Q: A tryptophan on a helix stands out at this site on a bacterial DUF4314 domain-containing protein, the target of an 89-residue minibinder.

The target's sequence is: MPVNEWERLGRQAKVIKQRYPKGTQVCLGHMEGENDMPSGLKGTVSFVDDIGQIFVSWENGRSLPLNTEVDSFQVVSRPKKERDGFSR

The starting binder's sequence is: GKLDFEKILKAVEEALKNKEEKIVKIPVPSKNAEIELKIKDGVIEFRIYQTDENGNPLEPPEPKAKVWLMGARRLVKLLVKVLERILGI

The predicted pose of the binder on its target:
Amino acid sequence: MPVNEWERLGRQAKVIKQRYPKGTQVCLGHMEGENDMPSGLKGTVSFVDDIGQIFVSWENGRSLPLNTEVDSFQVVSRPKKERDGFSR
Amino acid sequence: GKLDFEKILKAVEEALKNKEEKIVKIPVPSKNAEIELKIKDGVIEFRIYQTDENGNPLEPPEPKAKVWLMGARRLVKLLVKVLERILGI
Repeated sequence: MPVNEWERLGRQAKVIKQRYPKGTQVCLGHMEGENDMPSGLKGTVSFVDDIGQIFVSWENGRSLPLNTEVDSFQVVSRPKKERDGFSR
Repeated sequence: GKLDFEKILKAVEEALKNKEEKIVKIPVPSKNAEIELKIKDGVIEFRIYQTDENGNPLEPPEPKAKVWLMGARRLVKLLVKVLERILGI
């Protein structure tokens, strides 16, 4: 039985932060309320905020966030931990 | 009661015209609560205070969250849904 909706929000945002780390590549399905954001547009995740907005640098130059509750998108690729040989 | 989306949107848009920190307070008497939005540099930090029947804040207000403004109407839509969920309205 949920006791505190603040705790629920925090857990949801933490899951989103873990699922979509910086460098995750995404492909837009539909972005609610943004008719000039075409389906199929690709972008790279920059960060996820405290309420679960996924900030993306889209290939068209925009930085609009995704909201998992109302927008649709697919992951194209995920970053690999330290696999690019950077720093060691 | 549901929050007044257009009133909140206007307040956020007005606050964005200034470089200094702006504080927007939104009373929710039906829940003995007040929402506080601190807006600076495209970032909103929000908190929800419990209040007494006269609207005076009760201590302490917790917790808080930060959101980024990249499209005011779109952000305010999400923020209002989040706030209503937290407050049970």

How is each replacement in the binder judged?

A: Every structure and binding effect here is computed rather than measured. Each variant is made from the best design so far and compared with it.

Q: Trp68Thr: keep or toss, as far as binding goes?

A: Either; predicted binding is unaffected, so Trp68 stays. This binder loop residue lies against the target's Phe47, Asp49 and Phe55. Threonine still reaches both phenylalanines, which suggests the large ring is dispensable.

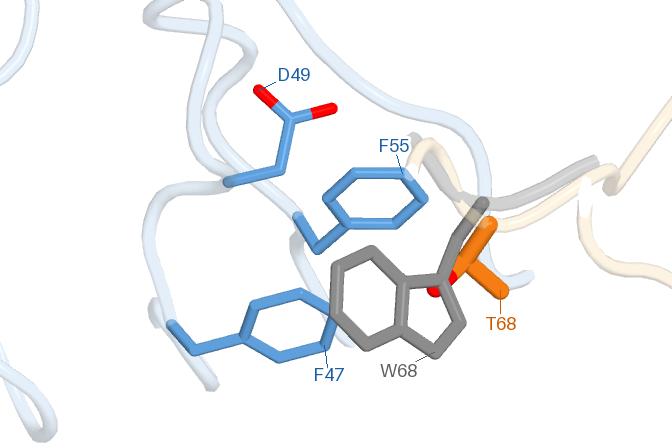
Trp68Thr beside target Phe47, Asp49 and Phe55, with the old side chain gray, the new one orange and target residues blue. Here and below, any dashes link polar atoms that lie close in one sampled model; some don't hold up in repeat predictions, and the text doesn't count them.

Q: Would one expect the Arg74Met variant to bind less well?

A: Yes, weaker binding is predicted. From the binder's second helix, Arg74 forms a salt bridge with target Asp71, hydrogen-bonds to the backbone of Glu32 and Pro65, and touches Met31 and Glu34. Methionine has neither the charge nor the hydrogen-bond donors, a likely cause, though the variant cannot be placed reliably on the target.

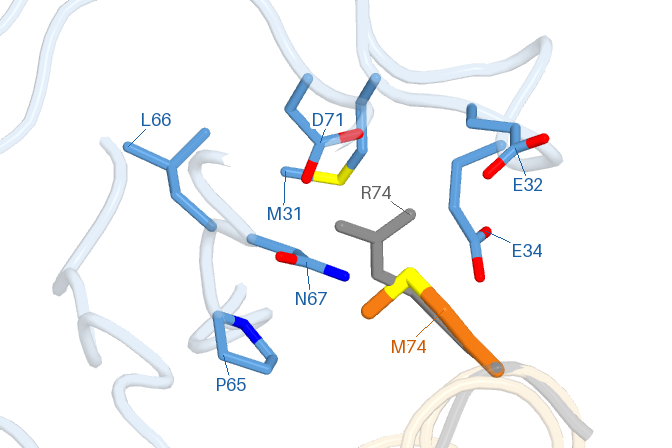
Arg74Met, laid onto the earlier design's pose, with target Met31, Glu32, Glu34, Pro65 and Asp71.

Q: Would Pro63Ala be a gain or a loss for binding?

A: Neither, by prediction. Both residues touch target Trp6 from a binder loop. Other contacts rearrange, apparently evening out: binder Ile48 leaves Trp6, for example, while binder Arg85 gains a salt bridge with target Glu5.

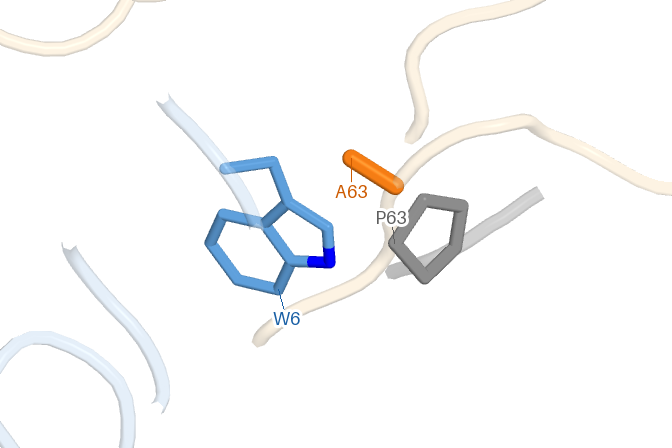
Pro63Ala next to target Trp6.

Q: What's the binding outcome of Lys64His?

A: No meaningful shift is predicted. On the binder's fifth strand, lysine only grazes target Trp6 and histidine only grazes target Asp50, so neither side chain seems to contribute much.

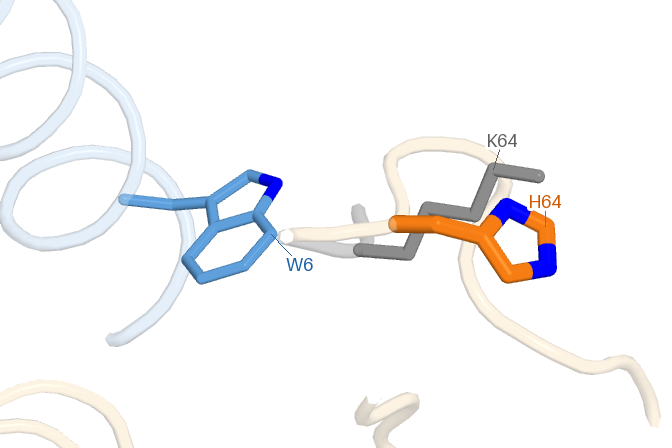
Lys64His with target Trp6.

Q: How does predicted affinity change with Ile86Tyr?

A: Predicted affinity falls. Ile86, on the binder's second helix, rests against target Trp6. The larger, more polar tyrosine may fit poorly there, but this variant has no dependable pose to support that explanation.

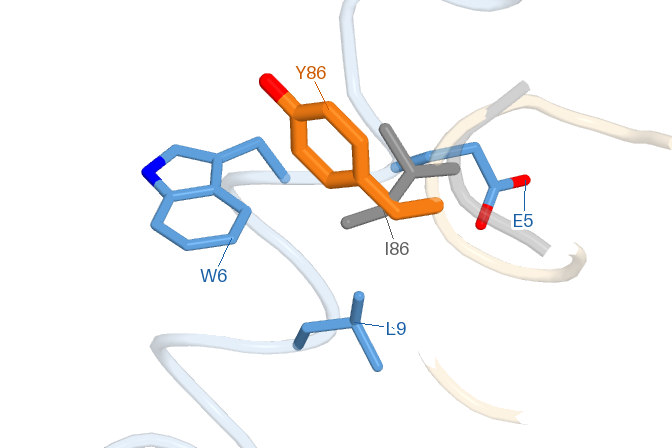
Ile86Tyr near target Glu5, Trp6 and Leu9.

Q: Does the binder hold the target better with Glu62Trp?

A: No, about the same in the model. Glu62, in a binder loop, has no lasting contact with the target. Tryptophan reaches target Pro2, but that extra nonpolar contact brings no evident benefit.

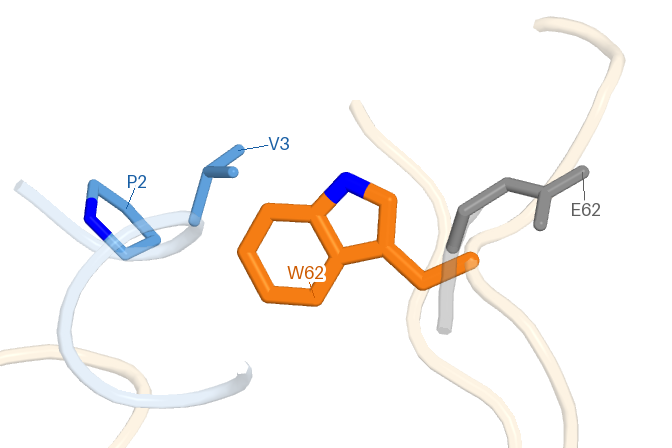
Glu62Trp beside target Pro2 and Val3.

Q: Keep or toss Leu78Phe?

A: Either, since computed binding is unaffected; leucine stays. From the binder's second helix, both side chains meet target Ile51, Gln53 and Asn67. A bigger hydrophobic group seems to add little on this partly polar patch, even with a new salt bridge between binder Lys77 and target Glu32.

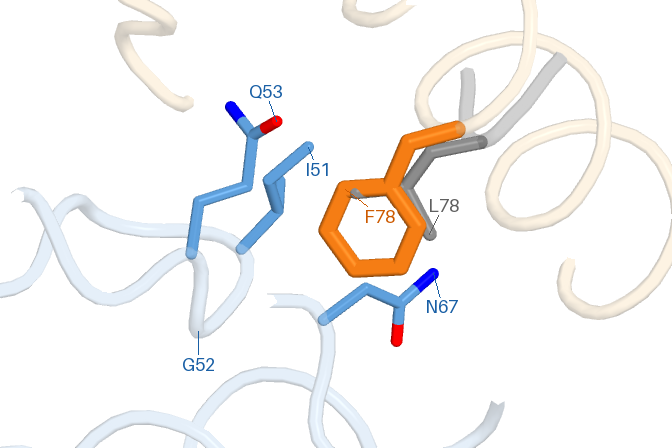
Leu78Phe among target Ile51, Gly52, Gln53 and Asn67.

Q: Is the Arg85Lys variant predicted to bind less well?

A: No, comparable binding is expected. Lysine preserves the salt bridge from the binder's second helix to target Glu69, so either positive residue appears to serve. It also sits near the target's like-charged Arg8, and binder Val82 loses touch with target Leu9, without a clear net cost.

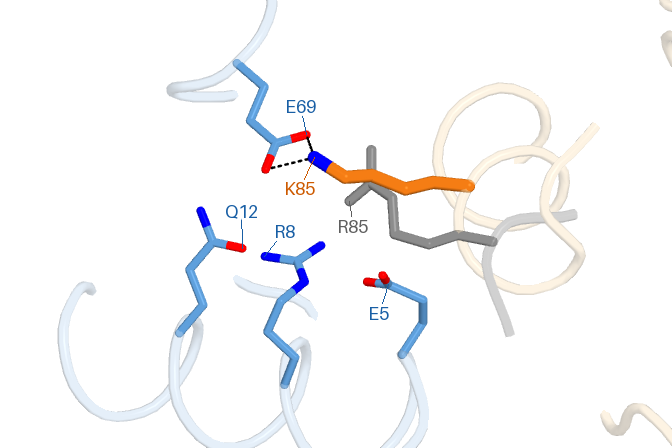
Arg85Lys with target Glu5, Arg8, Gln12 and Glu69.

Q: Is Leu78Lys a gain or a loss?

A: A predicted gain, and this variant replaces the starting binder as the best design so far. Lysine gives up target Gln53, still lies against Ile51 and Asn67, and adds a salt bridge with Glu69. Its hydrocarbon stem plausibly does leucine's job, while its charged tip suits the polar surroundings as leucine and phenylalanine cannot.

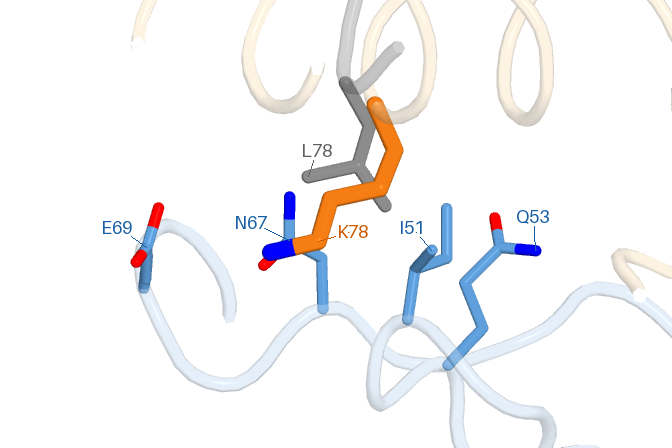
Leu78Lys with target Ile51, Gln53, Asn67 and Glu69.

Q: What does Glu62Lys do to binding?

A: Nothing meaningful, according to the prediction. In the current design, binder Glu62 touches target Trp6, and lysine does likewise. With both a charge reversal and the earlier tryptophan tolerated, this loop position looks permissive.

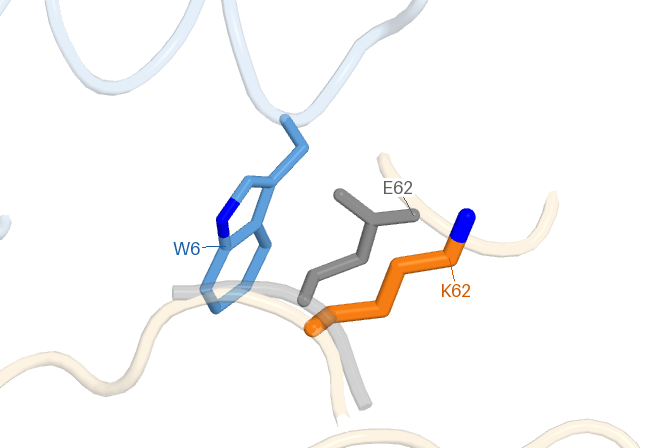
Glu62Lys beside target Trp6.

Q: Describe the change in predicted affinity from Lys66Thr.

A: Predicted affinity holds steady. This residue on the binder's fifth strand hydrogen-bonds to target Asp50 through its backbone. Threonine offers the same backbone groups and keeps those bonds, which probably explains the tolerance.

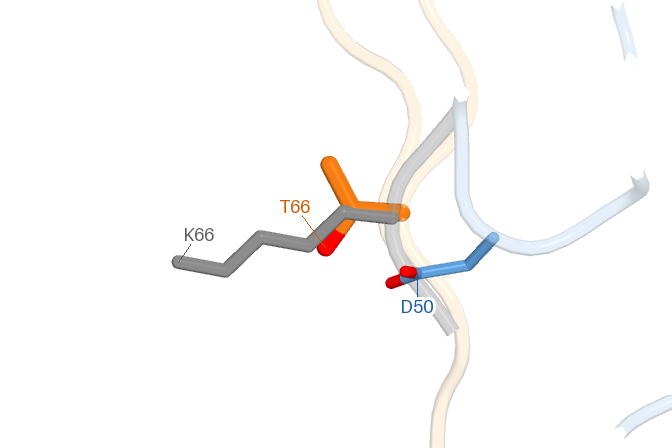
Lys66Thr next to target Asp50.

Q: Is binding better with Leu75Thr?

A: Yes, it is predicted to be far better, and Thr75 is carried forward with Lys78. Leucine, on the binder's second helix, hardly reaches target Gln53, whereas threonine sits against it and forms a hydrogen bond. A small hydroxyl-bearing side chain seems a better match for that amide. Binder Arg74 also gains a salt bridge with target Glu34 and contact with Pro65. Binder Lys78 loses its bridge to target Glu69, so that pairing appears optional.

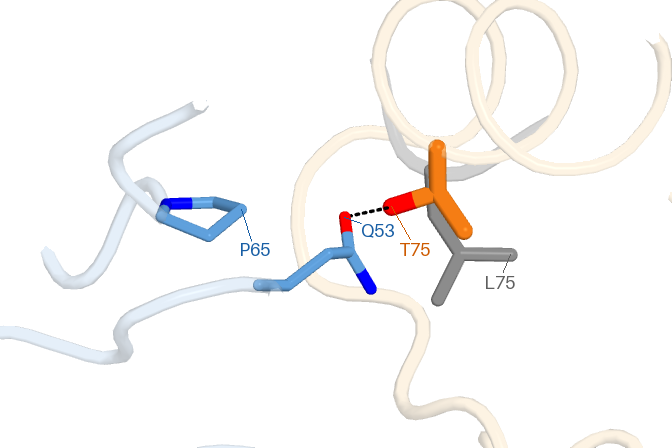
Leu75Thr with target Gln53 and Pro65.

Q: Lys66His: keep or toss?

A: Either; modelled binding is unaffected, and lysine remains. Like threonine, histidine preserves the backbone hydrogen bonds to target Asp50, again suggesting that the side chain matters little in this pose.

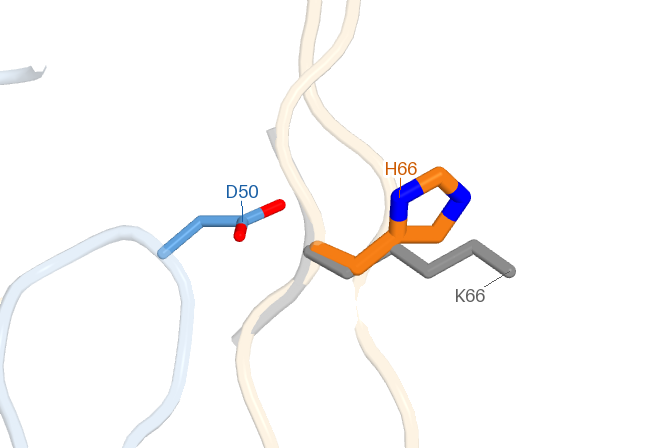
Lys66His next to target Asp50.

Q: Is the Lys78Tyr variant expected to bind less well than the best design so far?

A: Yes, its predicted binding is weaker. Binder Lys78 now hydrogen-bonds to the backbone of target Ile51 and nestles against Ile51, Gln53 and Asn67. Tyrosine does all of this too, so the local contacts don't explain the drop. The missing positive charge may matter, as may losses elsewhere: binder Met70 leaves target Ser63, and binder Arg74 loses its bridge to target Glu34.

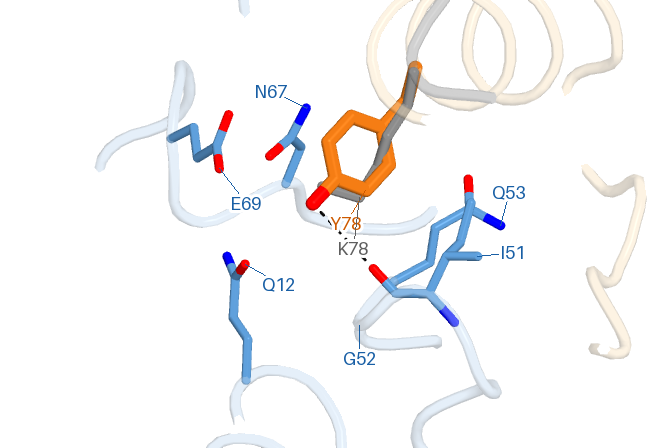
Lys78Tyr among target Ile51, Gly52, Gln53, Asn67 and Glu69.

Q: Would Val67His be a gain or a loss?

A: A large predicted loss. Both residues touch target Ile51 from a binder loop, but with histidine, binder Phe46 parts from Ile51, binder Lys66 loses its backbone pairing with target Asp50, and binder Trp68 loses a backbone hydrogen bond to target Asp49. The bulkier, more polar ring may unsettle this stretch. New contacts, including a restored bridge from binder Lys78 to target Glu69, do not compensate.

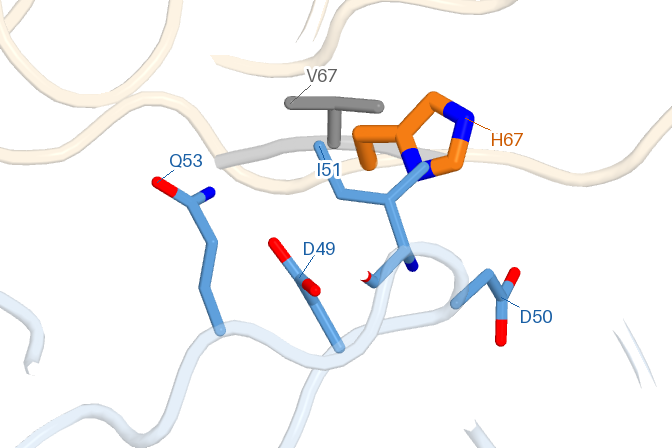
Val67His with target Asp49, Asp50, Ile51 and Gln53.

Q: What's the outcome for binding with Met70Asp?

A: A predicted improvement, so Asp70 joins Thr75 and Lys78. Methionine in this binder loop lies on target Phe55 and Ser63. Aspartate instead forms a salt bridge with target Arg62 and touches Leu64.

The binder also moves. Its Lys64 takes over from Lys66 in backbone bonding to target Asp50, its Pro61 meets target Trp6, and its Val67 leaves target Ile51. The benefit could come from the charge pair, the new seating or both.

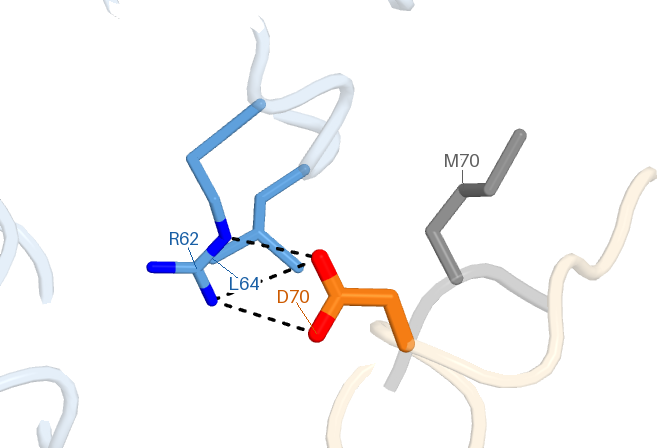
Met70Asp, with the old binder laid onto the new pose, beside target Arg62 and Leu64.

Q: What happens to predicted affinity with Phe46Arg?

A: Predicted affinity falls sharply. From the binder's third strand, Phe46 covers target Trp6 and Ile51, while arginine merely brushes Ile51. Trading an aromatic ring for a charge probably spoils this hydrophobic cluster. Binder Arg85 also ends up near target Arg8, which may add repulsion.

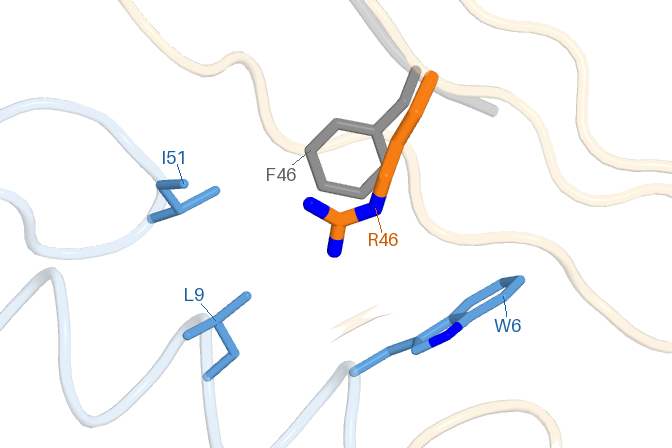
Phe46Arg among target Trp6, Leu9 and Ile51.

Q: Does the binder do better with Lys78Leu?

A: No, its computed binding is far worse. Leucine retains contact with target Ile51, Gln53 and Asn67, but loses Gly52 and cannot donate lysine's hydrogen bond to the Ile51 backbone. The binder also slides, with its Lys66 again pairing with target Asp50 in place of Lys64, and its Pro61 leaving target Trp6. Lys78 may therefore help hold the newer arrangement.

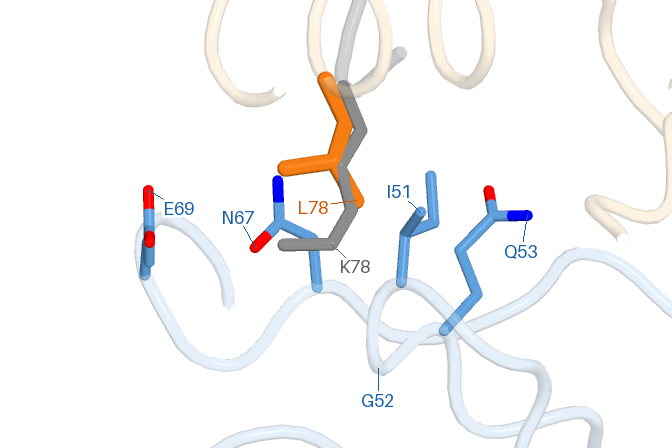
Lys78Leu with target Ile51, Gly52, Gln53, Asn67 and Glu69.

Q: Which design is best overall?

A: The one combining Met70Asp, Leu75Thr and Leu78Lys. It is predicted to bind far better than the starting binder, and its interface is modelled with confidence.

Its sequence is: GKLDFEKILKAVEEALKNKEEKIVKIPVPSKNAEIELKIKDGVIEFRIYQTDENGNPLEPPEPKAKVWLDGARRTVKKLVKVLERILGI

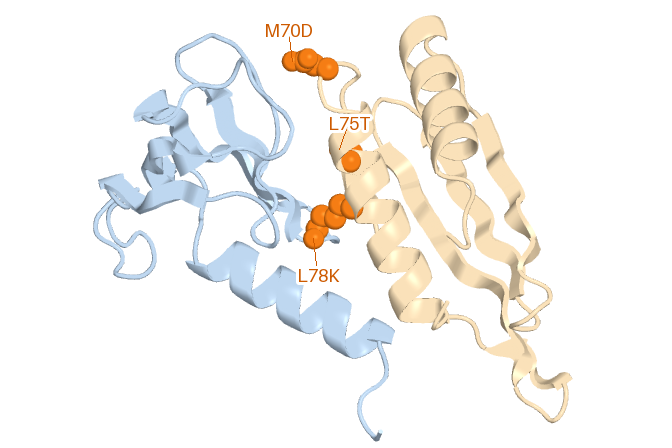
The whole final complex, with the target pale blue, the binder pale orange and the side chains that differ from the start as orange spheres.

Q: What does this target want from a binder?

A: The predictions favor a nonpolar cover over target Trp6, Leu9 and Ile51. Binder Phe46 appears central, joined by Ile48, Val82, Ile86 and the prolines at 60, 61 and 63.

Beside that patch, they favor well-matched polar groups: binder Arg74 for target Asp71 and nearby backbone, a small hydrogen-bonding threonine at 75 for target Gln53, lysine at 78 for the backbone of target Ile51, and aspartate at 70 for target Arg62. Either arginine or lysine at 85 can pair with target Glu69. The binder's fifth strand engages target Asp50 through its backbone, although several variants lose the backbone-to-backbone bond at no predicted cost. Binder positions 62, 63, 64, 66 and 68 tolerate the replacements tried, all before the move that accompanies Asp70.

The predictions disfavor arginine at 46, tyrosine at 86 and, in the earlier pose, histidine at 67, each a larger or more polar residue facing the hydrophobic patch. They also disfavor trading the binder's Arg74 for methionine, or its Lys78 for leucine or tyrosine.